Designing a minibinder against Rhizobium etli elongation factor P

The target is elongation factor P from Rhizobium etli.

Target sequence: MVKVIASSVRKGNVLDVDGKLYVVLTAQNFHPGKGTPVTQVDMRRIVDGVKVSERWRTTEQVERAFVEDVNFQYLYEDGEGFHFMNPANYDQVVVSQETMGDQKAYLQEGMTCILSIHEGIPLALELPRHVTLEIVETEPVVKGQTASSSYKPAMLSNGIRTSVPPHIDAGTRVVIATEDNSYVERAKD

Starting binder sequence: DEFLDYMRKLSRSQKKEALSRPKVIEAFLEVAKEAEKSEKKFKEAMKRFKKAMIVEAKKILAAQ

Predicted complex (target, then binder):
């Protein structure tokens, strides 16, 4: 933990308020006409996702959690959540179902993810930017179709829907951007 | 799945102990090494890791 002035708080910071951790959603500094400048913070409590708002004087000290971004490899899932290990020091962490969310659709055994760690607790997970998946369903390729044809719907092997160029067939391995589920290119292998 | 069956029998602390055992760490490091190289070798390393975890899980369960 480190104490910081309220005006320095930014979106994505993790704050400790009365022993609870919150992820900052928005932070604004303003002067309400008369009186002392204030920082307005909207934030989400990590344990249950409840949104709260706080106001502090811009100079008031708040506790910011130190968050370290660390590479971990995914091992397996069970009833406790998603188990990870750090190959550098063998630290073991479990990412909860709530923290993983819909990102689990891209998760593959042995995949390296970036975990945002506070005091041994993973608060957030970042997938690799790109993942290779197979197209399991899409419209057949039509010979003579021009390159100017619109992208067509496709289903990925993990159940996510995307759009692909018209020359892509079912069974093709493709590179997908995990941020927005978009097609990037054919996989080279 | 035999691997998951054994994992369900362990407490959180027992899973942590199993993952810390030397044979499991050796297998995990092979997984980490192969993750960026060969899909075939990576899958084989994952199988060996799971087998090592099952062996250590059995030892831990037998000792309780």
């Amino acid at each position: 933990m480190v104490k910081v002035i309220a005006s320095s708080v930014r979106k994505g910071n993790v704050l400790d308020v009365d022993g609870k951790l919150y992820v900052v959603l928005t932070a604004q500094n303003f002067h309400p006409g008369k009186g002392t400048p204030v920082t307005q913070v909207d934030m989400r409590r990590i344990v249950d996702g409840v949104k709260v708002s706080e106001r502090w004087r811009t100079t008031e000290q708040v506790e910011r959690a130190f968050v370290e971004d660390v590479n971990f490899q995914y091992l397996y899932e069970d009833g406790e959540g998603f188990h990870f290990m750090n190959p550098a020091n063998y630290d073991q962490v479990v990412v909860s179902q709530e923290t993983m969310g819909d990102q689990k659709a891209y998760l593959q055994e042995g995949m390296t993810c970036i975990l945002s760690i506070h005091e041994g607790i993973p608060l957030a997970l970042e997938l690799p930017r790109h993942v290779t998946l197979e197209i399991v369903e899409t419209e057949p390729v039509v010979k003579g179709q021009t390159a100017s044809s619109s992208y067509k719907p496709a289903m990925l092997s993990n159940g996510i829907r995307t759009s692909v160029p018209p020359h892509i067939d079912a069974g093709t391995r493709v590179v997908i951007a995990t941020e927005d589920n978009s097609y990037v290119e054919r996989a080279k292998d | 799945d035999e691997f998951l069956d054994y994992m369900r029998k362990l407490s959180r602390s027992q899973k942590k102990e199993a993952l810390s055992r030397p044979k499991v760490i050796e297998a995990f490091l092979e997984v980490a090494k192969e993750a960026e190289k060969s899909e075939k070798k990576f899958k084989e390393a994952m199988k060996r890791f799971k087998k090592a975890m099952i062996v250590e899980a059995k030892k831990i369960l037998a000792a309780q």

Every structure described here, and every gain, loss or lack of change, is estimated by computation rather than measured.

Step 1. The mutation M7W, in the binder's first helix, is predicted to be damaging relative to the starting design. M7 rests against Y76, on a strand of the target, whereas the tryptophan variant has no reliably modelled binding position. A flexible methionine can mould itself to a tyrosine ring, and the larger, rigid indole may be unable to do so. M7 stays.

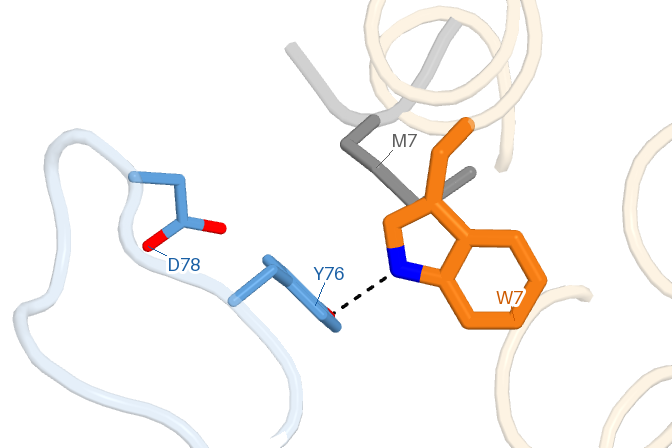
M7W beside target Y76 and D78, with the old side chain in gray, the new one in orange and the target's residues in blue. Only one of the repeated predictions is pictured each time, with dashes for its possible hydrogen bonds; the discussion ignores those that don't recur across predictions.

Step 2. K50E, in the binder's fourth helix, gives a much poorer predicted binder. K50 forms a salt bridge with E109 on a target loop, and with glutamate in its place the complex cannot be modelled with confidence. Reversing the charge probably turns an attraction into a repulsion, so the lysine is kept.

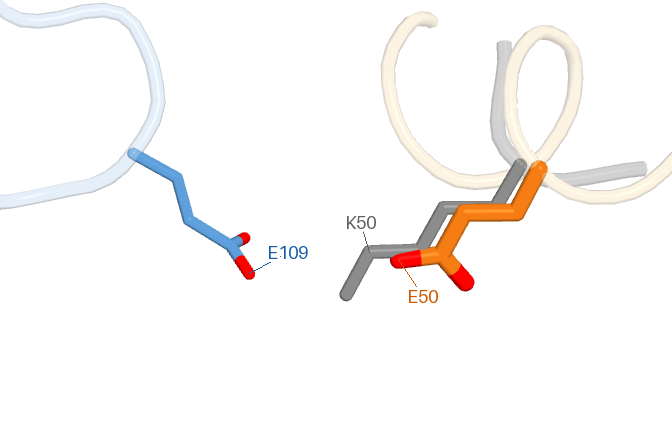
K50E shown with target E109.

Step 3. Mutating K15 to glycine (K15G) in the second helix is predicted to be severely damaging. The lysine pairs with the target's acidic D78 and E80, and no dependable binding arrangement emerges without it. Glycine offers neither charge nor reach, and it also tends to destabilize helices, so this step alone cannot say which loss matters. The starting design remains the best design so far.

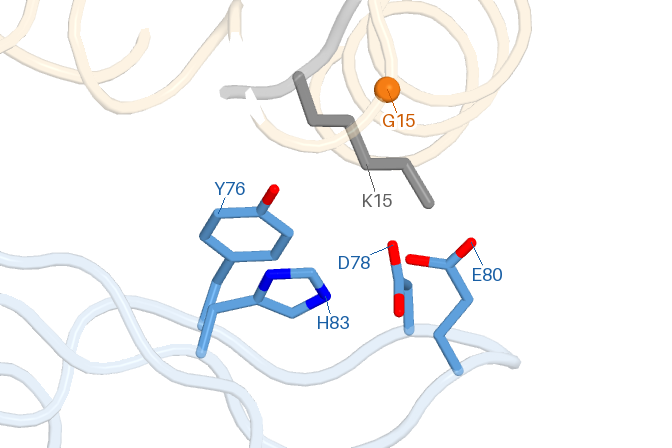
K15G, with the variant laid onto the earlier design's pose, near target Y76, D78, E80 and H83.

Step 4. The double mutant F28K and L29E, both in the third helix, underperforms in silico. Binder F28 lies across target Q73, L75, M85, N86 and P87, while L29 leans on target Y90. The variant's placement is uncertain. Putting charged groups against this largely nonpolar surface is likely to be costly, although the effect cannot be assigned to either mutation. Neither is retained.

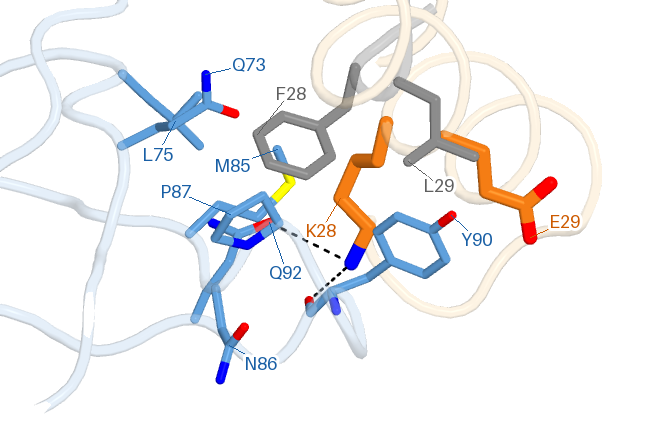
F28K and L29E with target Q73, L75, M85, N86, P87, Y90 and Q92.

Step 5. K16R in the second helix and A32I in the third together give a better predicted binder. R16 keeps the backbone hydrogen bond that K16 makes with target Q92. A32 only grazes target Q73 and P87, whereas the larger isoleucine settles against both. Filling that gap is a plausible source of the gain, but the mutations are not tested separately. Both are carried forward in the best design so far.

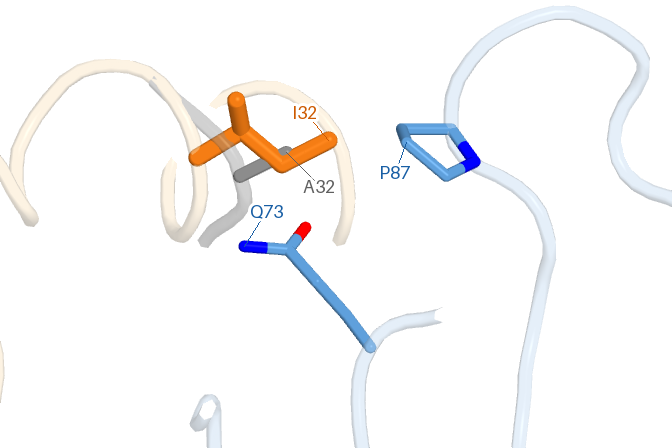
A32I next to target Q73 and P87.

Step 6. With K15M, the binder underperforms the best design so far by a wide margin in silico. The salt bridges from K15 to target D78 and E80 are no longer possible, and the model finds no convincing complex. Methionine is long and suits a helix, yet it fails to stand in for lysine, just as glycine does. The shared loss of positive charge is therefore the likeliest explanation, and K15 is kept.

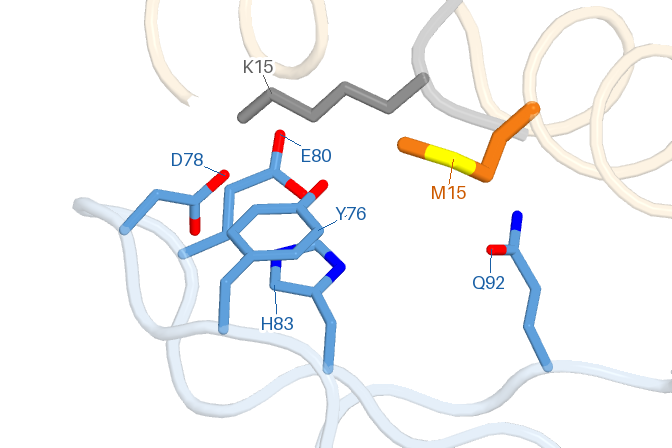
K15M among target Y76, D78, E80, H83 and Q92.

Step 7. L19W, in the second helix, is predicted to be highly damaging. Binder L19 nestles among L75, M85 and Q92 on the target's strands, but the tryptophan variant cannot be positioned reliably. Both side chains are hydrophobic, which suggests that the site demands a particular shape and that a broad ring system does not match it. The mutation is discarded.

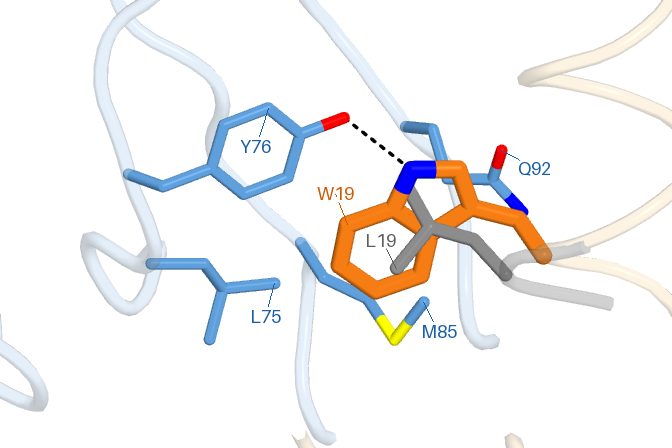
L19W with target L75, Y76, M85 and Q92.

Step 8. Combining F3Y in the first helix with L29V in the third yields a far poorer predicted binder. F3 contacts target Y76 and L29 contacts target Y90, while the variant has no well-defined binding mode. Tyrosine adds a hydroxyl that may lack a partner, and valine is shorter than leucine and less suited to a helix. Either or both could be responsible, and neither is adopted.

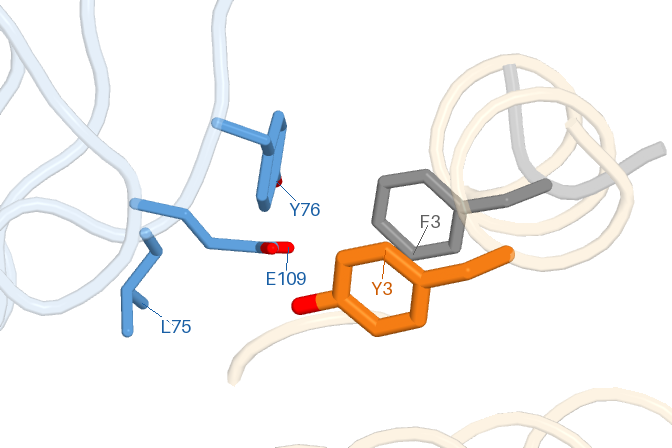
F3Y near target L75, Y76 and E109.

Step 9. M7W returns alongside M46Y in the fourth helix, and the pair is predicted to be strongly damaging. Binder M7 lies against target Y76 and M46 against target E109. With rigid aromatic rings replacing these pliable chains, the modelled complex becomes unreliable. M7W is already unfavorable alone in the starting design, so the share due to M46Y is unclear. Both methionines stay.

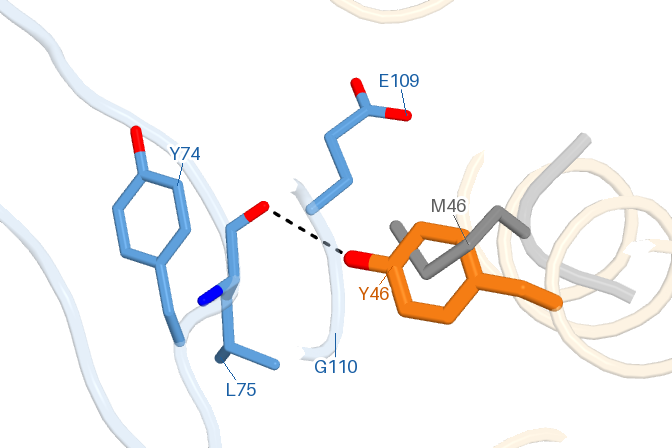
M46Y with target Y74, L75, E109 and G110.

Step 10. The single mutation F28Q underperforms badly in silico. In the best design so far, F28 spreads over target Q73, L75, M85, N86, P87 and Y90, and the glutamine variant finds no trustworthy position on the target. A narrow, polar side chain probably cannot replace the broad nonpolar face of the ring. This reading also fits the lysine variant in step 4, and F28 is retained.

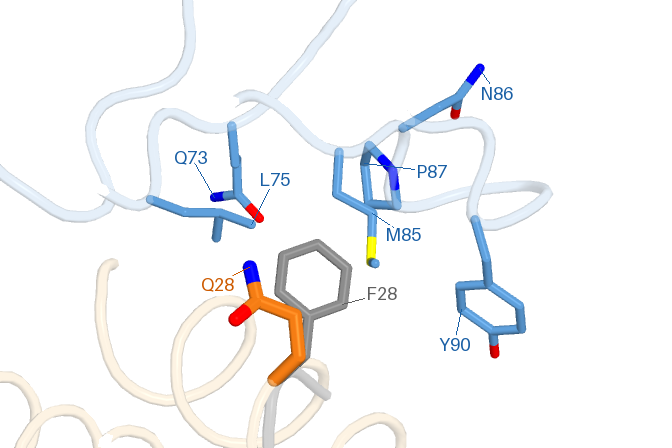
F28Q, with the variant laid onto the earlier design's pose, by target Q73, L75, M85, N86, P87 and Y90.

Step 11. A35S, in the binder's third helix, is predicted to be advantageous. Neither the alanine nor the serine makes a persistent contact with the target, so the contacts do not explain the gain. S35 joins R16 and I32 in the best design so far.

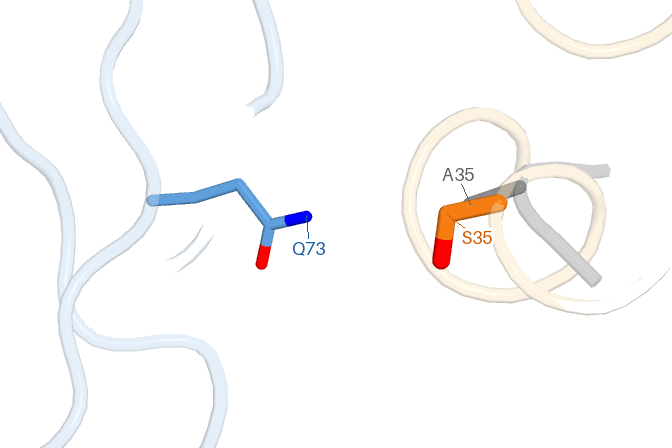
A35S shown with target Q73.

Step 12. L19I makes the design a much poorer predicted binder. Leucine fits against target L75, M85 and Q92, yet its isomer leaves the complex without a dependable model. Isoleucine has the same volume but branches closer to the backbone, placing its bulk differently. Taken with L19W, this suggests that position 19 depends on leucine's shape as well as its hydrophobicity. L19 stays.

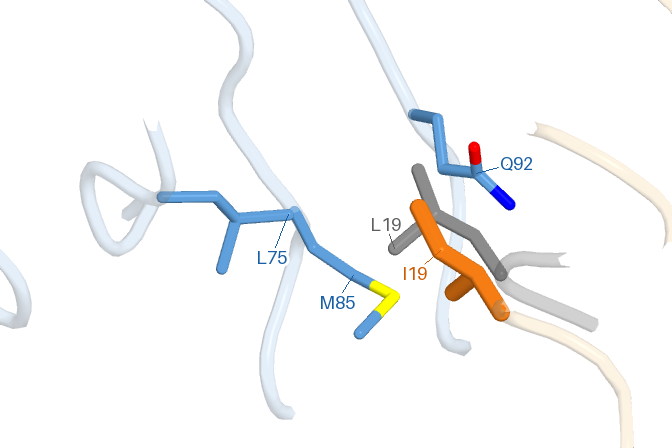
L19I against target L75, M85 and Q92.

Step 13. E39Q, in the fourth helix, is predicted to be tolerated, with essentially no change. Binder E39 forms a salt bridge with target R173 but also sits near the like-charged target D189. Neutral Q39 only brushes these residues. Losing an attraction and a repulsion together may roughly cancel out. With nothing gained, the best design so far keeps E39.

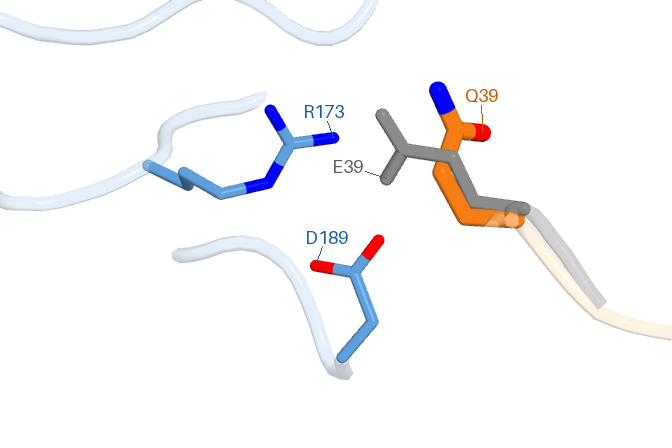
E39Q beside target R173 and D189.

Step 14. The fourth-helix mutation F42L outperforms the best design so far by a large margin in silico. Like the phenylalanine, L42 lies against target G110. The new contacts appear one helical turn away, where binder M46 now reaches target L75 and G110. Glycine has no side chain and allows a close approach, so the smaller leucine may let this part of the helix seat more snugly. L42 is carried forward.

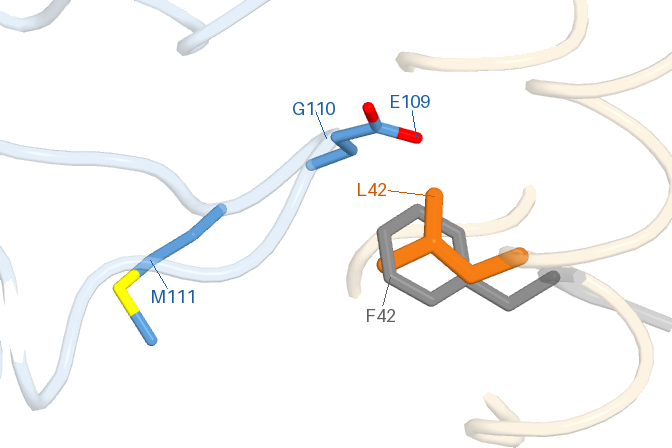
F42L with target E109, G110 and M111.

Step 15. M46W is predicted to be very damaging. W46 preserves the methionine's contacts with target L75, E109 and G110 and even adds a hydrogen bond to E109. Elsewhere, however, binder K15 loses its salt bridge to target E80, binder R16 and S20 lose their hydrogen bonds to target Q92, and binder D1 comes near the like-charged E109. The bulky ring seems to shift the whole binder, so that a local gain costs contacts along the second helix. M46 is kept.

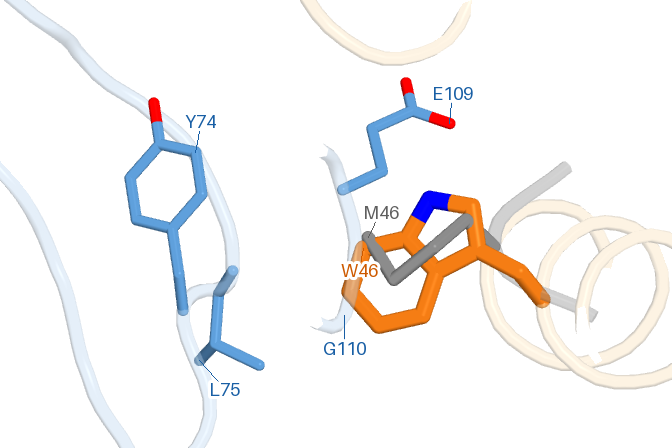
M46W with target Y74, L75, E109 and G110.

Step 16. Tried in the design that now carries L42, E39Q is again predicted to be tolerated and leaves the outcome about level. The salt bridge from E39 to target R173 gives way to hydrogen bonds from Q39 to target Q108 and R173. One kind of polar contact apparently substitutes for another, which agrees with step 13 in suggesting that the charge is dispensable here. E39 remains.

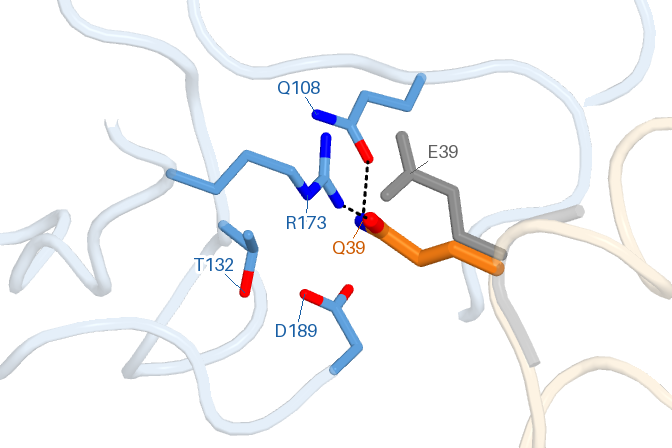
E39Q among target Q108, T132, R173 and D189.

The best design overall comes from step 14 and carries K16R, A32I, A35S and F42L. It is a far better predicted binder than the starting design, and its interface is modelled with confidence.

Final binder sequence: DEFLDYMRKLSRSQKREALSRPKVIEAFLEVIKESEKSEKKLKEAMKRFKKAMIVEAKKILAAQ

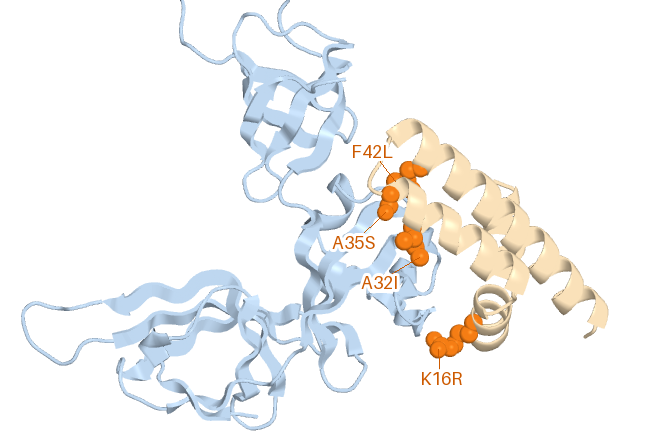
The whole final complex, with the target in pale blue, the binder in pale orange and the side chains that differ from the start as orange spheres.

The predictions favor a binder that covers the target's surface around L75, M85, P87 and Y90 with closely fitted nonpolar side chains. Leucine at binder position 19 and phenylalanine at 28 are central, supported by I25, L29, I32 and F49, while F3 and M7 cover target Y76. Near target G110, the preference is for moderate size, with leucine at 42 and flexible methionine at 46.

Around this core, the predictions favor positive charge facing the target's acidic residues, with K15 against D78 and E80, and K50 against E109. Binder R16 and S20 hydrogen-bond to target Q92. Position 39 accepts either glutamate or glutamine, and serine is preferred to alanine at 35 for reasons the contacts do not reveal.

The changes the predictions disfavor are removing the charge at 15, reversing it at 50, making 28 polar, altering the branching at 19, and placing tryptophan at 7, 19 or 46.